# Side-chain changes in a 94-residue minibinder against a DUF1289 domain-containing protein

## Sequences and site

The target is a DUF1289 domain-containing protein from Gammaproteobacteria; the sequence used may be one domain of it. The binder is a small helical protein of 94 residues.

Target: MNDESNSACRGRDERPLSPCVLICTLDEDRICLGCGRSLEQISRWALLDKDEQWAIVDQLSATAAAD

Starting binder: PPSRRERRRRILRERIARHREDIEEFREAIERGDAERIKRSLKKIAEGMPVHDPELDQIIAEAEAMGEEERERYLRRHGRHMMENHDRLVRAVQ

A model of the two together, with the target as the first chain:
Amino acid sequence: MNDESNSACRGRDERPLSPCVLICTLDEDRICLGCGRSLEQISRWALLDKDEQWAIVDQLSATAAAD
Amino acid sequence: PPSRRERRRRILRERIARHREDIEEFREAIERGDAERIKRSLKKIAEGMPVHDPELDQIIAEAEAMGEEERERYLRRHGRHMMENHDRLVRAVQ
């Protein structure tokens, strides 16, 4: 509880650090070639709650590892 | 014709080169720990993007709600993370 206080509910009490790679350009499917987010994910980012943002970050990390 | 992966790499290399000056200005601001310079350079990078990314606005707005010392630390933390993302991309496409 105490040493995992930031993870008492999860390990992610704060929203994630930005997945932005400072280069944004879209492919034909409207996916950012740099960060891997879709245009929809980028546009909706501020509307997402913390858990939804972490889900995107996790998906991006898994995709990058597979590459 | 080049593969999808090769085309992606070529496009990213071109974009990276085009924006190098803005990126280096941002890197320098982070290294100096200058909160106002970090915000200014980040906004400049965001304005040069063809797609509006609300994440950058969110970072700036959250920082503005903080006291001065926390603001600098917050911007530096996010800035370093984004620079690491960028540098990883650069290495991957060279």

The target presents a mostly hydrophobic surface. Its loop residues L17, C20, V21, L22, I23, C24 and L26 supply much of it, with L33 and G34 in a second loop and L39, I42, S43, W45 and A46 on helices. Charged target residues E14, R15, D29 and R37 lie among or beside these.

The starting binder covers this surface with four helices and a loop. In helix 1, R8, I11 and L12 meet the target's L33, while R15, I16 and H19 sit on its I23, and I23 and F26 on its L22. I45 in helix 2 also reaches L22. The loop residues M49, P50 and V51 cover the C24 region, and D53 pairs with the target's R37. In helix 3, E55 forms a salt bridge with the target's R15 and rests against W45. In helix 4, R77 pairs with the target's E14, H78 and H81 contact L17, M82 reaches C20 and L22, N85 and H86 hydrogen-bond to the target's backbone, and L89 covers V21, I23 and G34.

Each round below applies one or two mutations to the current lead, which changes only when a variant ranks above it. All structures and binding effects here are computed from models, and none has been tested at the bench.

## Helix 1, helix 2 and the N-terminus

Round 1 combines I16L in helix 1 with I45Y in helix 2. The double mutant is a poorer predicted binder than the starting design, which remains the current lead. Both new side chains keep their main partners: L16 still packs on the target's I23, and Y45 on its L22. The losses are next door, where M49 no longer reaches L22 and V51 gives up C24 and L26. A larger, more polar tyrosine may fit this greasy patch less well than isoleucine, but the two mutations are not separated.

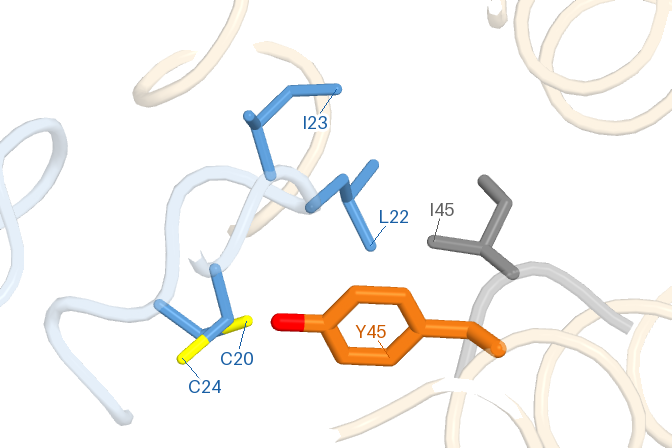
Close-up of I45Y, with the old side chain in gray, the new one in orange and the target's C20, L22, I23 and C24 in blue. Dashes in these pictures mark polar contacts in a single prediction; a bond that most other predictions lack is treated as absent in the text.

Round 2 makes P1G, at the binder's first residue, in the loop before helix 1. The mutation is predicted to be advantageous, and the P1G design becomes the current lead. Neither proline nor glycine has a steady contact with the target, so the contacts do not explain the gain.

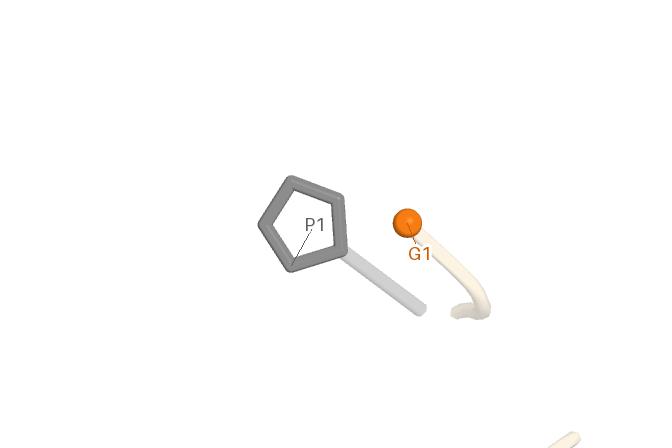
Close-up of P1G, where no target residue is close enough to be drawn.

Round 3 makes L12M in helix 1. It is predicted to destabilize the complex, and the current lead stays as it was. L12 packs on the target's L33; M12 keeps that contact and adds the target's I23. Around it, R8 exchanges its hydrogen bond to the L33 backbone for a salt bridge with the target's D27, I11 loses L33, and M49 loses C24. R77 and M82 gain contacts with L17 and S18. The flexible methionine perhaps holds this hydrophobic spot less firmly than leucine, even while touching more of it.

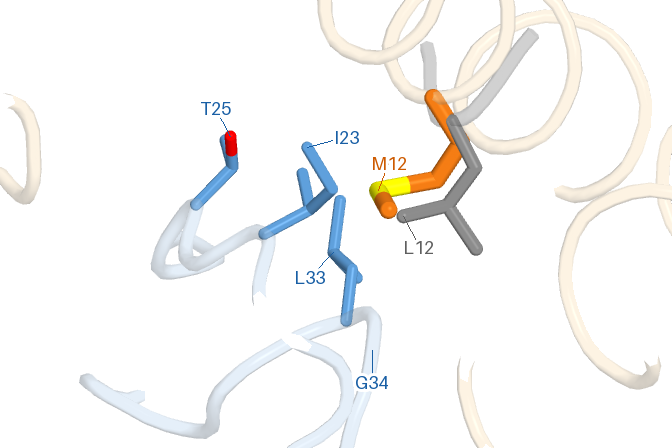
Close-up of L12M beside the target's I23, T25, L33 and G34.

## Helix 4 at L17 and helix 1 at L33

Round 4 makes H81Q in helix 4. The variant is inferior by the score, and the current lead is kept. H81 does two jobs: it packs on the target's L17 and its side chain hydrogen-bonds to the backbone of S18. Q81 retains only the packing. Elsewhere E55 gains a hydrogen bond to S18 and a salt bridge with the target's R37, and Q58 touches A46, yet the ranking still falls. The lost backbone hydrogen bond is a likely contributor; glutamine is polar enough to form one, but does not do so in this model.

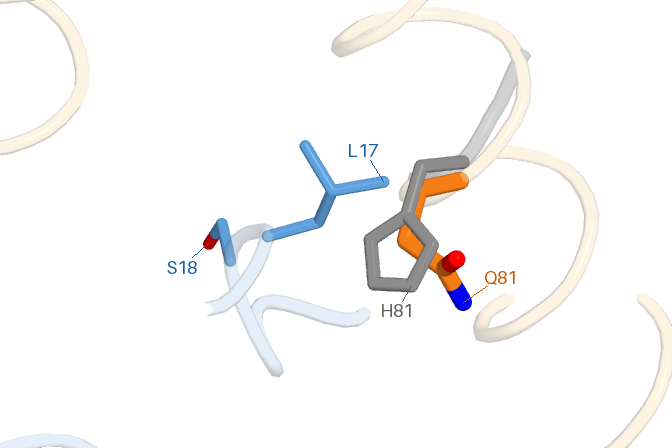
Close-up of H81Q beside the target's L17 and S18.

Round 5 combines R8Y in helix 1 with H81G in helix 4. The pair is predicted to bind more weakly than the current lead, which is retained. R8 hydrogen-bonds to the backbone of the target's L33 and packs on its side chain; Y8 packs on L33 and D27 but makes no such hydrogen bond. G81 has almost no contact left with L17 and none with S18. I11 also loses L33, while R77 gains L17. Glycine has no side chain with which to replace what histidine provides, though the share of each mutation in the result is unknown.

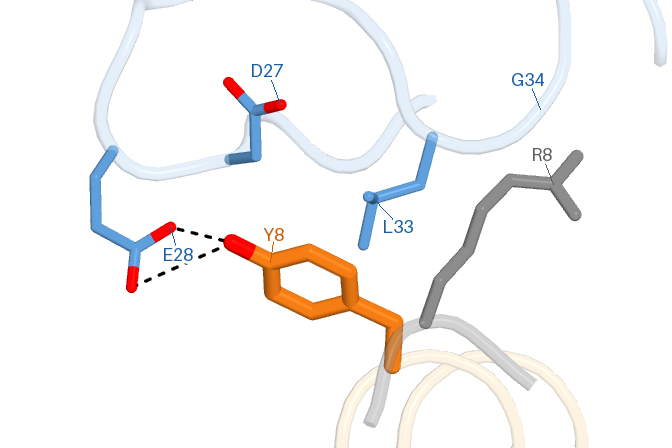
Close-up of R8Y beside the target's D27, E28, L33 and G34.

Round 6 makes R8M, alone. It is a poorer predicted binder, and the current lead carries on. M8 still packs on the target's L33, but the hydrogen bond to that residue's backbone is gone, since methionine's side chain lacks arginine's polar, charged group. New contacts from R77 to L17 and from M82 to S18 do not make up the difference. Here the effect belongs to position 8 itself, and it suggests that packing on L33 is not enough there.

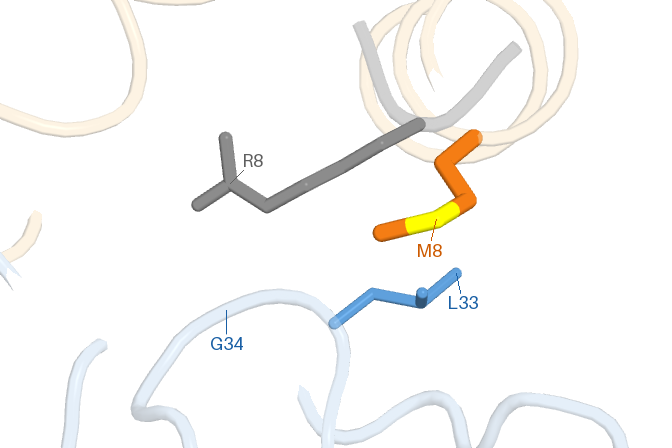
Close-up of R8M beside the target's L33 and G34.

## The middle of helix 1 and the loop into helix 3

Round 7 combines R15E in helix 1 with K43R in helix 2. The double mutant is predicted to stabilize the complex, and it becomes the current lead, now carrying P1G, R15E and K43R. In the previous lead, the binder's R15 packs on the target's I23 and hydrogen-bonds to T25. E15 keeps the packing and loses the hydrogen bond. Position 43 has no steady target contact with either side chain. The contacts therefore give no clear reason for the improvement, and neither mutation can claim it.

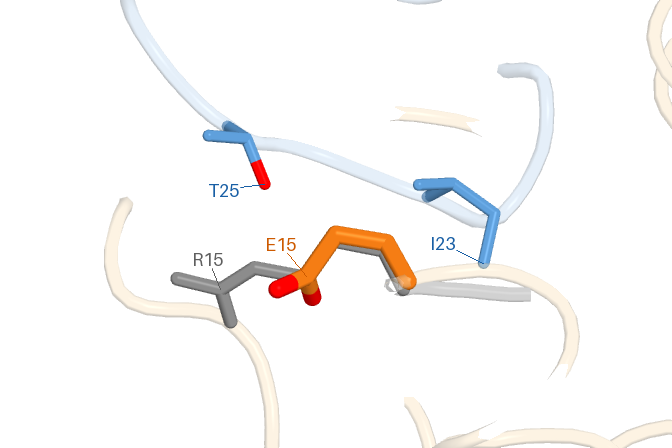
Close-up of R15E beside the target's I23 and T25.

Round 8 combines P50K in the loop with E55A at helix 3. This variant is predicted to bind more weakly, and the current lead is unchanged. P50 packs on the target's C24, whereas K50 only grazes C24 and T25. E55 forms a salt bridge with the target's R15 and packs on W45; A55 keeps the W45 contact alone. E15 picks up a contact with T25. Losing a negative charge opposite the target's R15 is a plausible cost, but P50K changes at the same time.

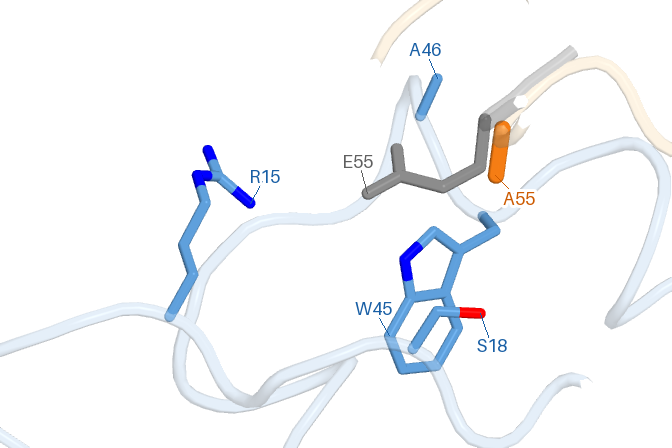
Close-up of E55A beside the target's R15, S18, W45 and A46.

## Outward-facing positions and the edges of helices 3 and 4

Round 9 makes E28R in the binder's helix 1. The mutation is predicted to be tolerated, ranking about level with the current lead, which is not replaced. Neither glutamate nor arginine has a steady contact with the target here, which fits the near-absence of an effect despite the reversed charge.

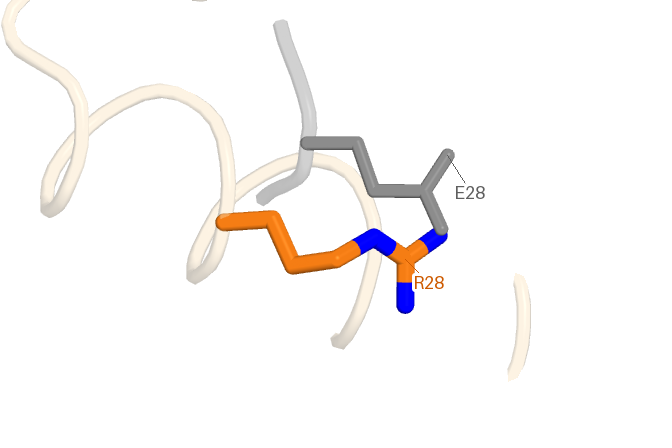
Close-up of E28R, where no target residue is close enough to be drawn.

Round 10 combines Q58W in helix 3 with R77N in helix 4. Together they are predicted to be damaging, and the current lead holds. Q58 only brushes the target's R15 and A46, while W58 packs properly on A46. At the other site, R77 forms a salt bridge with the target's E14; N77 loses it and makes only slight contact with L17. E55 gains packing on S18. Asparagine is uncharged and cannot replace the salt bridge, a loss that may outweigh the tryptophan's extra contact.

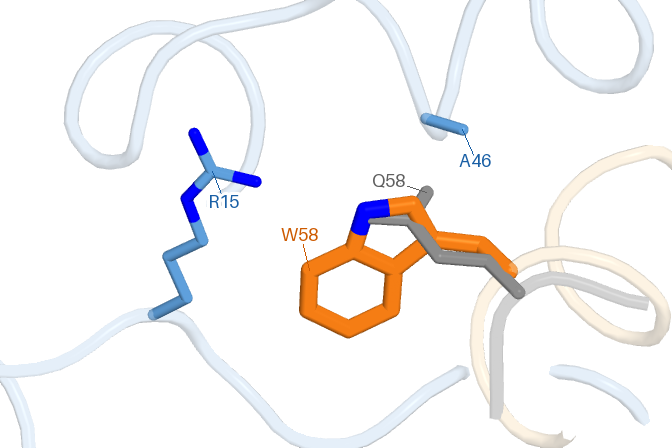
Close-up of Q58W beside the target's R15 and A46.

Round 11 makes R88E in helix 4. It has next to no predicted effect, and the current lead stays in place. As at position 28, the charge reverses on a side chain without a steady target contact, both before and after.

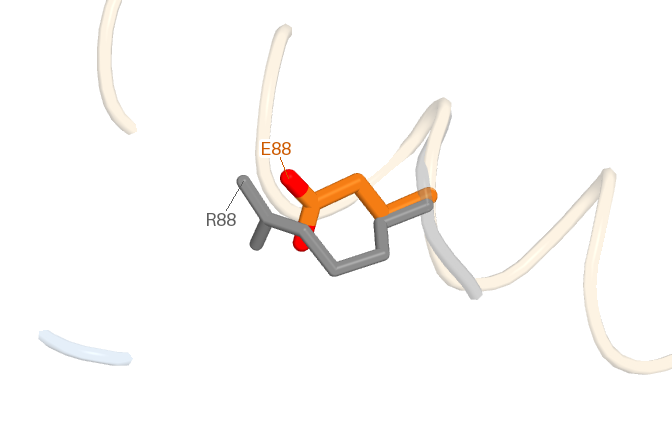
Close-up of R88E, where no target residue is close enough to be drawn.

## The hydrophobic surface around L22 and I23

Round 12 combines I23M in helix 1 with Q58G in helix 3. The double mutant is inferior by the score, so the current lead remains. M23 still packs on the target's L22, as the binder's I23 does. G58 drops the light touch on R15 and A46, H19 loses the target's I23, and E55 gains a hydrogen bond to W45. The more flexible methionine may pack less well than isoleucine, but Q58G could also contribute.

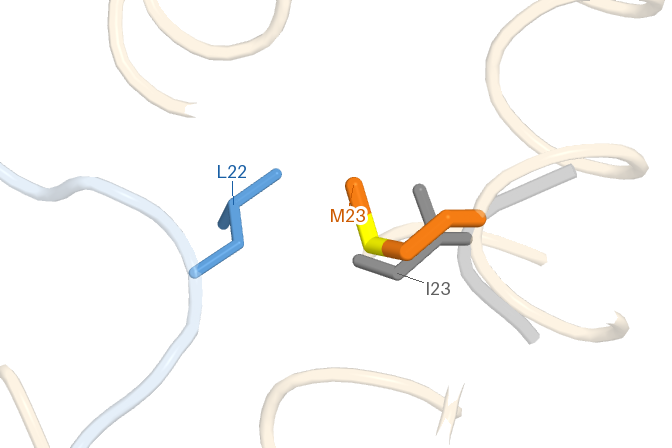
Close-up of I23M beside the target's L22.

Round 13 combines I23D in helix 1 with L89I in helix 4. The pair is predicted to destabilize the complex severely, and the current lead is retained. D23 has no steady contact with the target, so the packing on L22 disappears. I89 keeps V21 and the target's I23 but loses G34, and H19 loses I23 as well. New hydrogen bonds from E55 to S18 and W45, with packing on S18, do not rescue the design. A charged aspartate is poorly suited to a hydrophobic surface, which probably accounts for part of the drop.

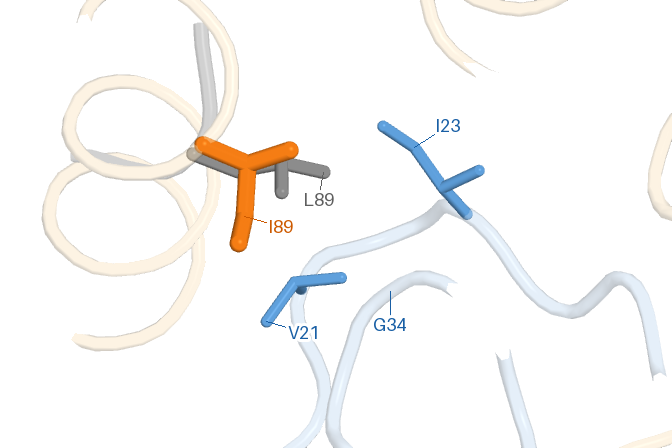
Close-up of L89I, as modeled together with I23D, beside the target's V21, I23 and G34.

Round 14 makes M82W in helix 4. It is a poorer predicted binder than the current lead, which stands. W82 packs on the target's C20 and L22 just as M82 does, and E55 even gains a hydrogen bond to S18. The contacts do not show what is lost; the bulk of tryptophan may be hard to accommodate here.

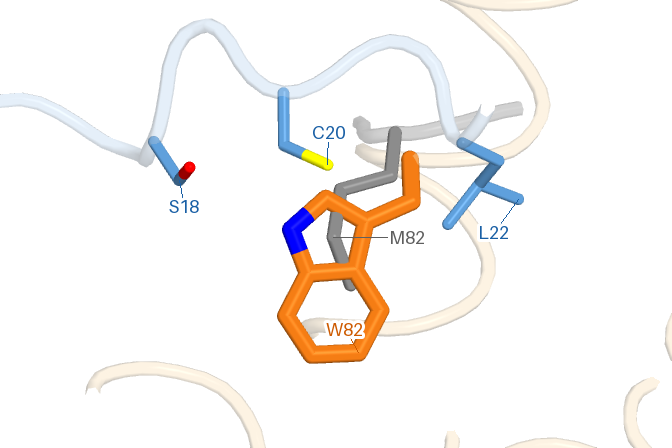
Close-up of M82W beside the target's S18, C20 and L22.

Round 15 makes L89I in helix 4, this time alone. It is predicted to bind more weakly, and the current lead is kept. L89 covers the target's V21, I23 and G34, but I89 holds only V21, and H19 again loses I23. Leucine and isoleucine are equally greasy, so the difference probably lies in shape. The mutation is therefore unfavorable without I23D, although the fall is much smaller than that of the pair.

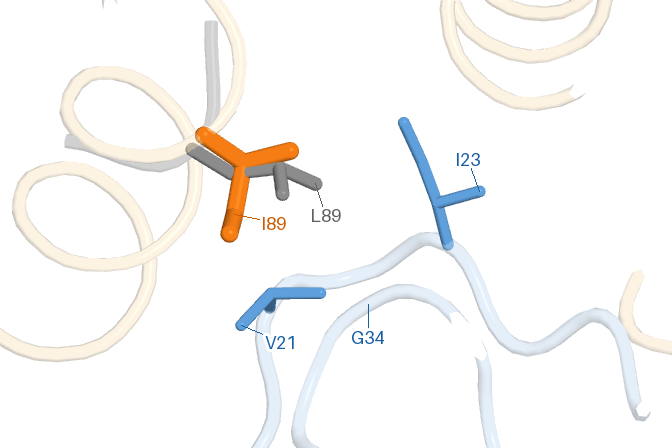
Close-up of L89I as a single mutation, beside the target's V21, I23 and G34.

## Helix 1 and helix 3 near the target's R15

Round 16 combines E15H in helix 1 with E55D in helix 3. The variant is predicted to be damaging, and the current lead is not replaced. H15 packs on the target's I23 and T25. D55 keeps the salt bridge with the target's R15 and the packing on W45, and adds hydrogen bonds to S18 and W45. V51, P54 and H78 gain contacts too, while H19 loses I23 and P50 loses C24. With more contacts gained than lost, the contact list does not explain the poorer ranking.

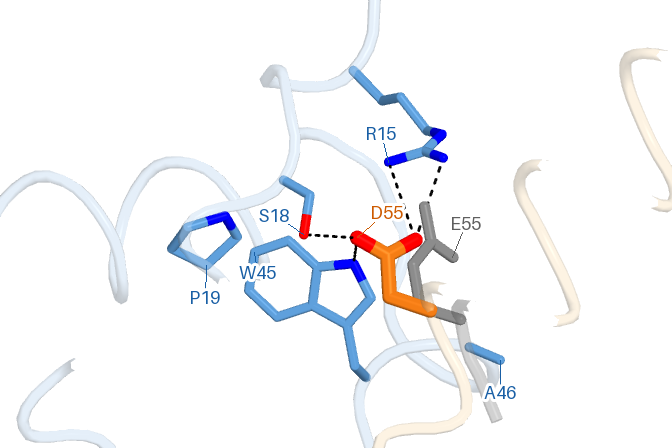
Close-up of E55D beside the target's R15, S18, P19, W45 and A46.

## The final design

The best design overall is the lead from round 7, which differs from the starting binder by P1G, R15E and K43R. It is predicted to bind far more tightly than the start, and its modeled interface is confident.

Final binder: GPSRRERRRRILREEIARHREDIEEFREAIERGDAERIKRSLRKIAEGMPVHDPELDQIIAEAEAMGEEERERYLRRHGRHMMENHDRLVRAVQ

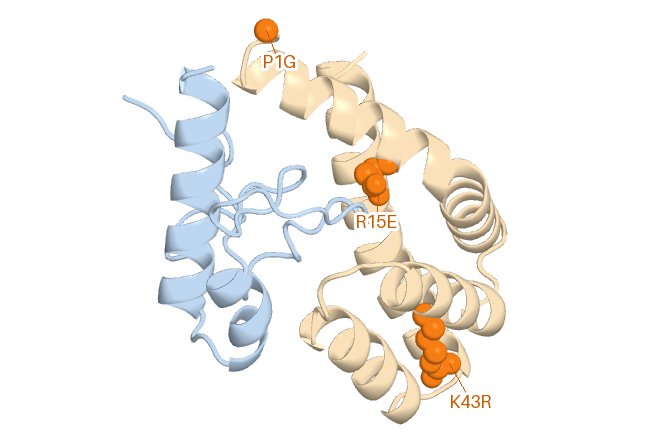
The whole final complex, with the target in pale blue, the binder in pale orange and the side chains that differ from the start as orange spheres.

## What this target wants from a binder

The predictions favor a well-fitted hydrophobic core. On the binder, L12 against the target's L33 and L89 against V21, I23 and G34 are best left as leucine, since L12M and L89I each rank lower alone. M82 suits C20 and L22 better than tryptophan does. At position 23, facing L22, isoleucine looks preferable to methionine and especially to aspartate, though both were tried only in pairs. I16 and I45 also seem worth keeping, on the weaker evidence of one shared round.

Polar side chains matter where they reach the target's backbone. R8 should both pack on L33 and hydrogen-bond to its backbone, and H81 should do the same with L17 and S18; R8M and H81Q keep the packing, lose the hydrogen bond and rank lower. The predictions also lean toward a negative charge at 55, opposite the target's R15, and a positive one at 77, opposite E14. Glutamate at 55 ranks above alanine and aspartate, but every test at these two positions included a second mutation.

Positions 28 and 88 make no steady contact and tolerate charge reversal, so they leave room for other design needs. Positions 1 and 43 also lack contacts, yet P1G helps, and K43R is part of the helpful pair with R15E, so distance from the target does not guarantee neutrality. What to avoid is charge buried against L22, loss of hydrogen bonds to the backbone, and extra bulk added for its own sake. A longer contact list is not a reliable guide either: several variants gain contacts and still rank lower.